Substitutions in a nanobody against a HypC/HybG/HupF family chaperone

The target is a HypC/HybG/HupF family hydrogenase formation chaperone.

Target sequence: MCLAIPGKIINIIGGKATVEYSGESRTAKIVTGHYKIGDYVIVQAGLVIEKVPQKQVRLWKNFLKSTAL

Starting nanobody, numbered sequentially along the chain: EVQLVESGGGLVQAGGSLRLFCAASGFPDGFFIWAWLRQAPGKRREWVADILDESKKDYADSVKDRFTISRDNAKNTVSLQMNSLKPEDTAIYFCARLDNFFTALGSRVVRATLYWGQGTQVTVSS

A model of the two together, with the target as the first chain:
């Protein structure tokens, strides 16, 4: 089982995203789907595969809020 | 082994400012959300703020517009700038970090692990 680390889209030019990881950036091609600067995405074989769902981020933030109790 | 270490707490007069820091060490690369929580004497722990990145921050209503959460990925730190401090802000402040792991394409299993620091005392005198 291979773990994937999402990277942050910091630029999109001509159907290619620049994706930032821990102090380095890589280019990935956008073939399908809708992506914006600021999205966290999973890249495989030079392609943007999908983004981290906003619903999942919201659930994680709600979990942090609930541990306060 | 992983560690979260808070610093920057202390005694300050009402209306003053403090900046808290939390440094992480021993963590693998990953996807994570930082948070600050606080616990006043005799009260339950209260969420204060969280950050995924500079465009995705949230604050408790009681601190909104006075506190600013920031993260520095190069230093693996989170900070909390606290301005216009009130006696009601007196508490032990904890940093927390929710680390998330994703699996390869076609079989998505998300695991989240919550880490806590030991806390730093903030005391605001009237």
């Amino acid at each position: 089982m291979c773990l994937a680390i999402p990277g942050k889209i910091i630029n999109i030019i001509g159907g290619k995203a620049t994706v930032e990881y821990s102090g380095e950036s890589r280019t990935a091609k956008i073939v399908t789907g809708h992506y914006k600067i600021g999205d966290y995405v999973i890249v495989q074989a030079g392609l943007v595969i999908e983004k981290v769902p906003q619903k999942q981020v919201r659930l994680w933030k709600n979990f942090l809020k609930s541990t306060a109790l | 082994e992983v560690q979260l270490v808070e610093s920057g707490g202390g005694l300050v007069q009402a209306g003053g400012s403090l900046r808290l820091f939390c440094a992480a060490s021993g963590f693998p690369d990953g996807f994570f959300i930082w948070a600050w929580l606080r616990q006043a004497p005799g009260k339950r722990r209260e969420w204060v703020a969280d950050i995924l990145d500079e465009s995705k921050k949230d604050y408790a209503d009681s601190v909104k517009d006075r506190f600013t959460i920031s993260r520095d990925n190069a230093k693996n730190t989170v900070s909390l700038q606290m301005n216009s401090l009130k006696p009601e802000d007196t508490a032990i402040y904890f940093c927390a970090r929710l680390d998330n792991f994703f699996t390869a394409l076609g079989s998505r299993v998300v695991r989240a692990t919550l880490y806590w620091g030991q806390g730093t005392q903030v005391t605001v005198s009237s």

All structures and binding outcomes described here are computed predictions, not measurements.

Round 1 makes L114Y in the nanobody's CDR3, where leucine rests against target Phe63 and Thr67. The substitution is predicted to be harmful. The variant has no reliable binding pose, so its contacts are unknown, but a larger ring with a polar tip may fit poorly at the end of this target helix.

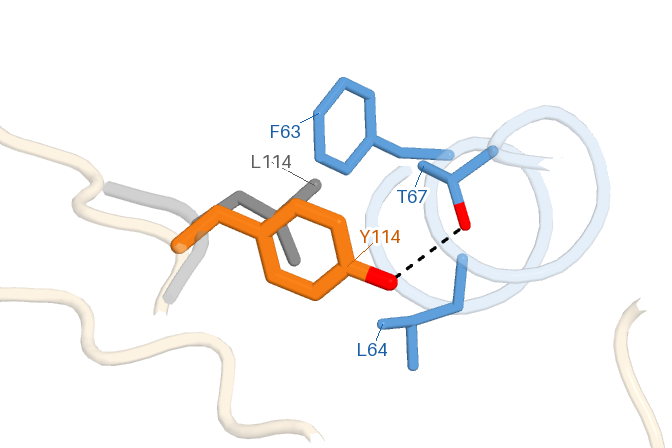
L114Y near target Phe63, Leu64 and Thr67, with the old side chain gray, the new one orange and target residues blue. Dashes in these pictures mark polar contacts in a single prediction; the discussion ignores those that don't recur across predictions.

Round 2 pairs D29K with F31Y in CDR1. Asp29 only grazes target Ile5, while Phe31 sits against target Pro6, Tyr40 and Trp60. The calculation disfavors the pair and cannot place the variant with confidence. A hydroxyl could be costly in that largely nonpolar patch, though the charge reversal may also be responsible.

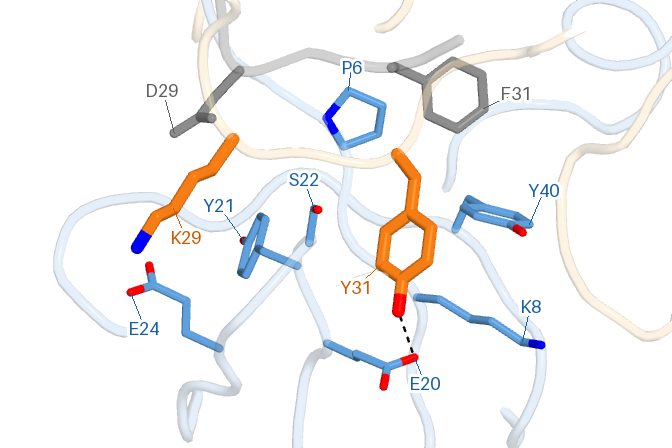
F31Y and D29K, with target residues including Pro6, Lys8, Ser22 and Tyr40.

Round 3 combines A35L in CDR1 with F102M in CDR3. Ala35 touches target Leu64. Phe102 lies against target Pro6, Val52 and Trp60 and shares a main-chain hydrogen bond with target Ala4. This variant is predicted to bind more weakly, and its pose is uncertain. Leucine may crowd the helix, or flexible methionine may fill the ring's space poorly.

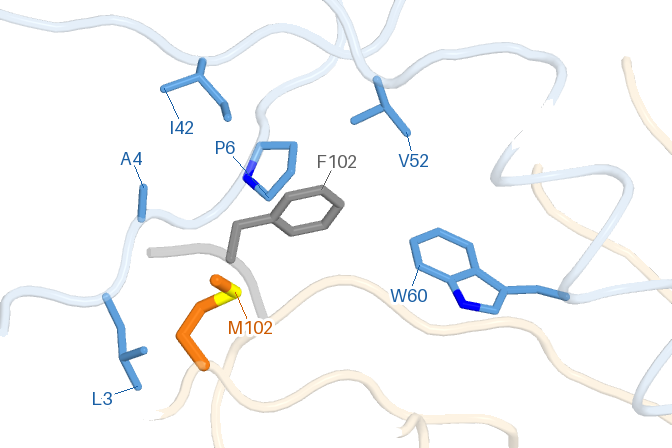
F102M laid onto the earlier design's pose, near target Ala4, Pro6, Val52 and Trp60.

Round 4 tries D29E and D53N. Asp29 is at the fringe, by target Ile5, whereas Asp53 in CDR2 both leans on target Tyr40 and hydrogen-bonds to it. The pair is predicted to be harmful, with no dependable pose to inspect. One possibility is that a neutral amide accepts the tyrosine's hydrogen bond less well than a carboxylate.

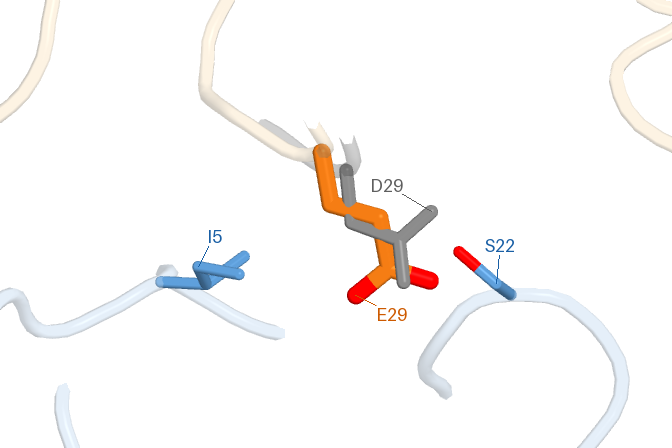
D29E laid onto the earlier design's pose, beside target Ile5 and Ser22.

In round 5, F31M replaces the ring that meets target Pro6, Tyr40 and Trp60, and D58Q replaces a CDR2 aspartate salt-bridged to target Lys61. The calculation disfavors the combination. No convincing complex emerges, and losing either the flat aromatic surface or the negative charge could be the cause.

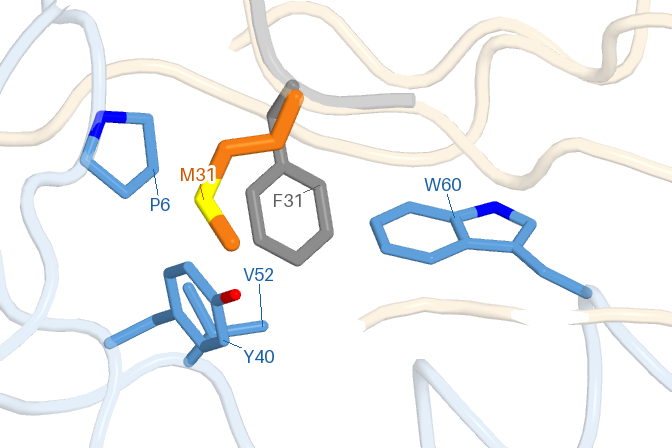
F31M laid onto the earlier design's pose, among target Pro6, Tyr40, Val52 and Trp60.

Round 6 introduces D50I and L52W in CDR2 and L98F in CDR3. Asp50 forms a salt bridge with target Lys61, Leu52 contacts target Tyr40 and Val57, and Leu98 lies along target Trp60, Phe63 and Leu64. Predicted binding is weaker, and the pose is unresolved. Extra hydrophobic bulk may find no room here, and isoleucine cannot balance the lysine's charge.

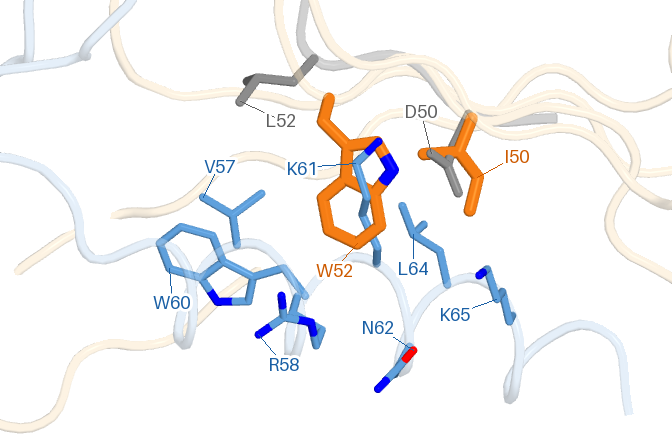
L52W and D50I laid onto the earlier design's pose, near target Val57, Trp60, Lys61 and Leu64.

Round 7 makes D50Y, A104V and V110F. Asp50 pairs with target Lys61. In CDR3, Ala104 touches target Cys2 and bonds to it backbone to backbone, while Val110 has no lasting contact. The set is disfavored by the calculation and yields no trustworthy pose. Removing the Asp50 salt bridge is again a suspect, but either larger CDR3 residue could contribute.

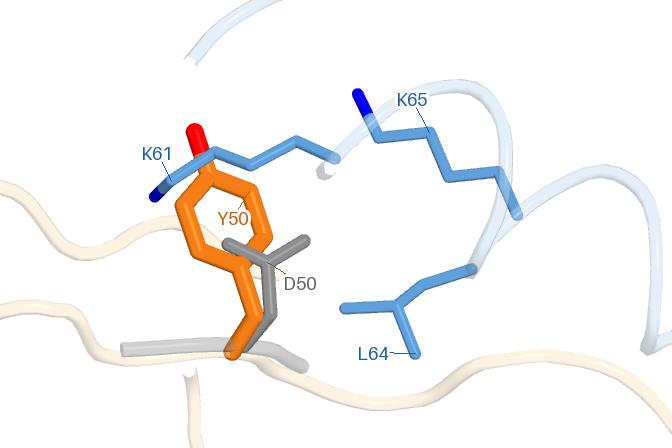
D50Y laid onto the earlier design's pose, beside target Lys61, Leu64 and Lys65.

Round 8 tests S107A alone, at a CDR3 serine with no persistent target contact. It is predicted to be harmless, with no gain either. Alanine also stays clear of the target, which suggests the hydroxyl matters little in this setting. The starting design remains the running best.

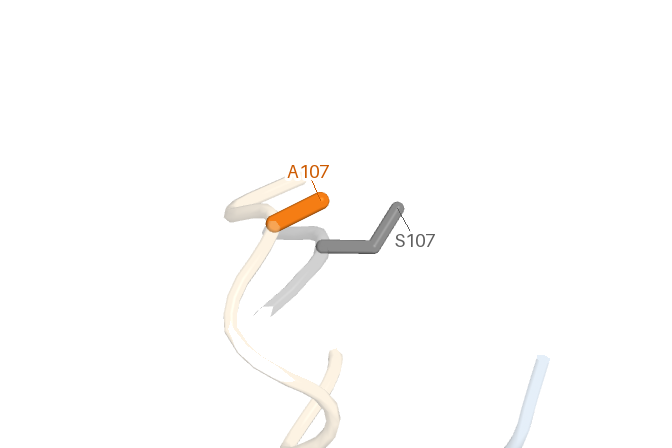
S107A, with no target residue close enough to be drawn.

Round 9 makes K57I in CDR2, where the lysine just brushes target Lys61. The substitution is predicted to be helpful, and the variant becomes the running best. Isoleucine makes equally faint contact, so packing does not explain the gain. Removing a positive charge near the target lysine may relieve repulsion.

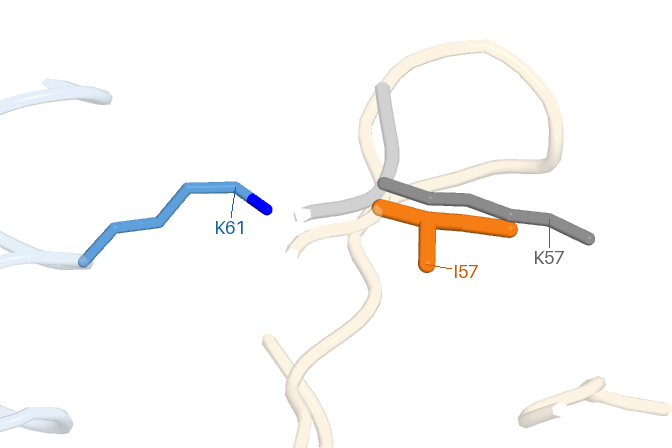
K57I beside target Lys61.

Round 10 combines L52P and I57L. Leu52 rests on target Tyr40 and Val57, and Ile57 skims target Lys61. The variant is predicted to bind far more weakly and cannot be placed reliably. Proline seems the likelier cause, since it shortens the side chain, removes a backbone NH and may distort CDR2.

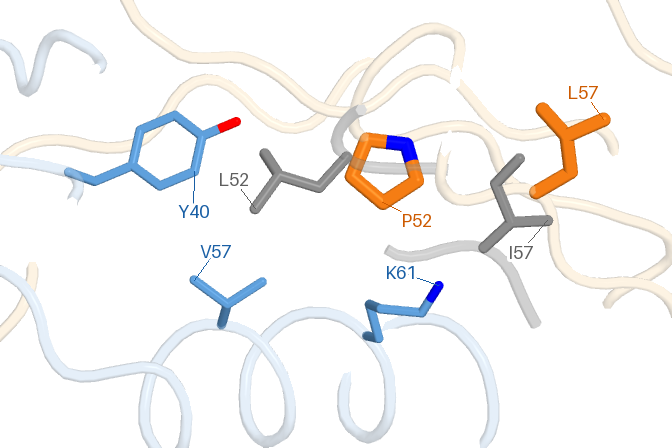
L52P and I57L with target Tyr40, Val57 and Lys61.

Round 11 makes N100L and F101E in CDR3. Asn100 touches and hydrogen-bonds to target Trp60, and Phe101 lies on target Leu3. The calculation favors the pair, and both are carried forward. Leu100 stays against the tryptophan without the hydrogen bond, while Glu101 hardly reaches target Leu3. Elsewhere, binder Ser107 now bonds to target Glu50 and binder Val110 meets target Met1. Binder Phe31 and Phe102 both leave target Trp60, and Phe102 also leaves target Ile42. Leucine may suit the indole better, but the loop seems to resettle, and neither substitution can be credited alone.

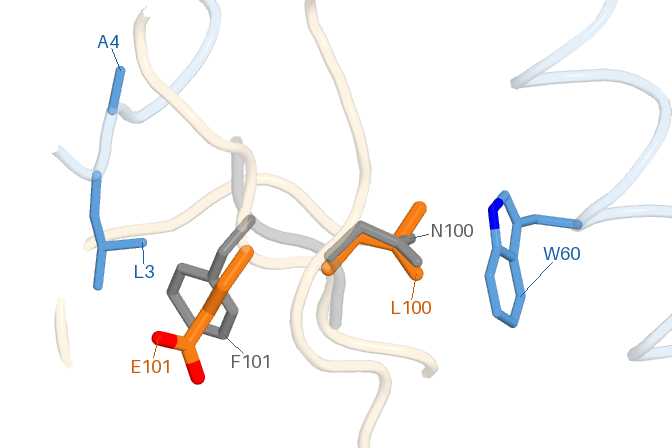
N100L and F101E with target Leu3, Ala4 and Trp60.

Round 12 brings K56D in CDR2 together with S107A and R108Q in CDR3. Lys56 bonds to the backbone of target Gly38, touches target Tyr40 and bonds through its own backbone to target Lys61. Ser107 hydrogen-bonds to target Glu50, and Arg108 grazes target Gln56. Predicted binding is tighter, making this the running best. Asp56 keeps the backbone bond to target Lys61 and adds packing and a salt bridge there. Gln108 hydrogen-bonds to target Gln56, while Ala107 only skims the surface around target Glu50. The new polar pairings plausibly outweigh those given up.

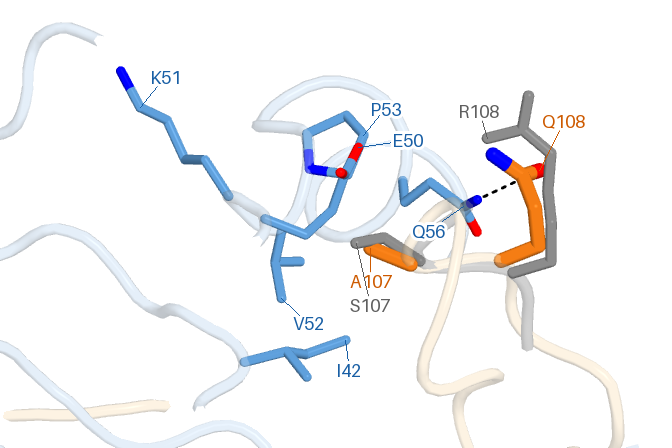
S107A and R108Q near target Ile42, Glu50, Val52 and Gln56.

Round 13 makes D50E, L52D and D58E in CDR2. Asp50 is salt-bridged to target Lys61 and Asp58 to target Lys61 and Lys65, while Leu52 contacts target Tyr40. The set is predicted to be very harmful. Asp52 gains a bridge to target Lys61, but both glutamates lose theirs, Glu58 keeping only target Lys65. Binder Asp53 loses its bonds to target Lys8 and Tyr40, and binder Asp56 its backbone bond. New CDR1 contacts with target Ile5 and Ser22 do not compensate. The placement of the acids appears to matter more than total charge.

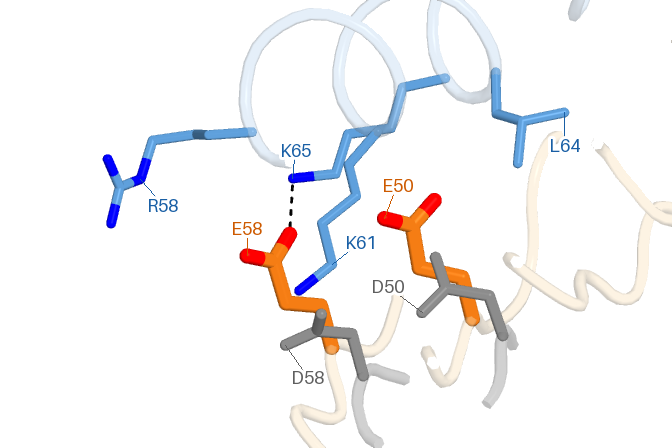
D58E and D50E with target Arg58, Lys61, Leu64 and Lys65.

Round 14 tests D29E by itself, at the CDR1 aspartate that lightly touches target Ile5. It is predicted to make no real difference and is not kept. Glu29 sits more fully on the isoleucine, binder Leu98 gains contact with target Phe63, and the backbone of binder Val109 takes over from Gln108 in bonding to target Gln56. This result points toward D53N as the liability in round 4, although the background has since changed.

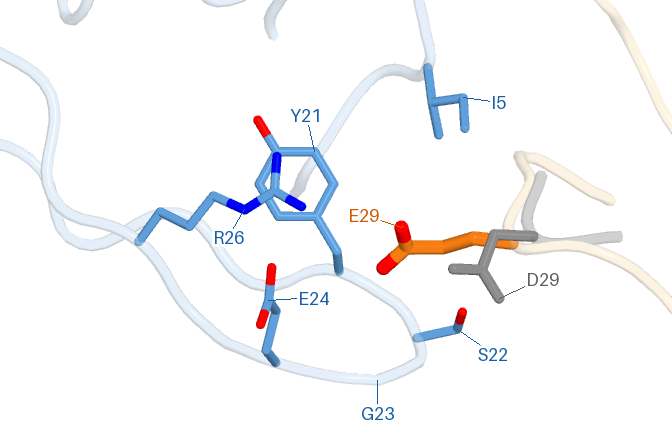
D29E near target Ile5, Ser22, Glu24 and Arg26.

Round 15 pairs A35I in CDR1 with I51W in CDR2. Ala35 contacts target Leu64, and Ile51 scarcely meets target Lys61. The calculation disfavors this variant. Ile35 still touches the leucine, but Trp51 finds no stable partner. Binder Asp50 loses its packing on target Lys61, binder Asp56 its backbone bond to that lysine, and binder Gln108 its bond to target Gln56. The added bulk may push these residues out of position.

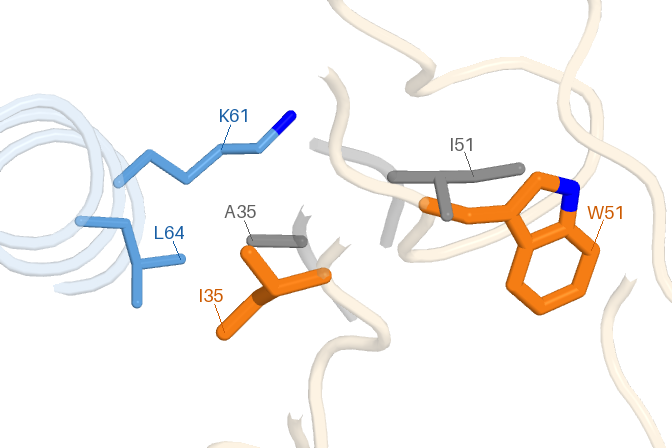
A35I and I51W with target Lys61 and Leu64.

Round 16 makes E101I and L105R in CDR3, where Glu101 brushes target Leu3 and Leu105 has no consistent contact. The variant is predicted to bind more tightly, and both substitutions are kept. Ile101 settles against target Leu3, Arg105 just reaches target Glu50, and binder Leu52 regains target Val57. Restored nonpolar packing is a reasonable explanation, perhaps aided by attraction between the arginine and the glutamate.

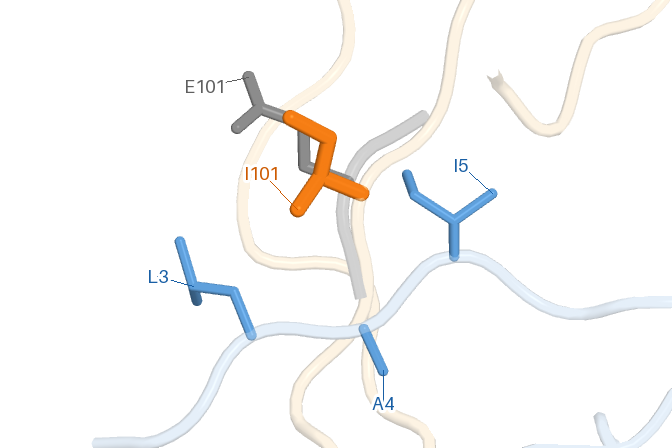
E101I beside target Leu3, Ala4 and Ile5.

That variant is the best overall, and the calculation favors it over the start by a wide margin. It carries K56D, K57I, N100L, F101I, L105R, S107A and R108Q, and its interface is modelled with confidence.

Final sequence: EVQLVESGGGLVQAGGSLRLFCAASGFPDGFFIWAWLRQAPGKRREWVADILDESDIDYADSVKDRFTISRDNAKNTVSLQMNSLKPEDTAIYFCARLDLIFTARGAQVVRATLYWGQGTQVTVSS

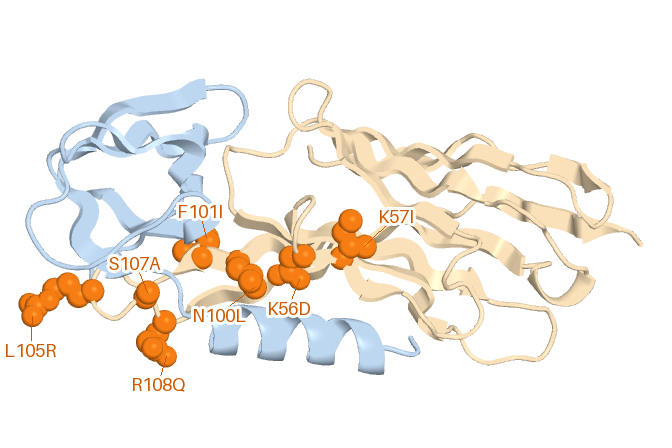
The whole final complex, with the target pale blue, the binder pale orange and side chains that differ from the start as orange spheres.

The predictions favor a binder that meets target Lys61 and Lys65 with short, well-placed acids: aspartates at binder positions 50, 56 and 58, alongside an uncharged residue at 57. Binder Asp53 serves target Lys8 and Tyr40. The nonpolar face of the target helix, Trp60, Phe63 and Leu64, is matched mainly by aliphatic side chains, including binder Ile33, Ala35, Leu98 and Leu100. Binder Phe31 and Phe102 cover target Pro6, binder Leu52 spans target Tyr40 and Val57, and binder Ile101 covers target Leu3. The CDR3 backbone at 102 and 104 pairs with the target's N-terminal segment, and binder Gln108 offers a hydrogen bond to target Gln56.

The calculations disfavor tyrosine at binder position 114, and variants that neutralize or lengthen the CDR2 aspartates, replace Phe31, Phe102 or Leu52, or enlarge Ala35. Apart from the tyrosine, these warnings come from combined substitutions, so they apply more firmly to the combinations than to any single position.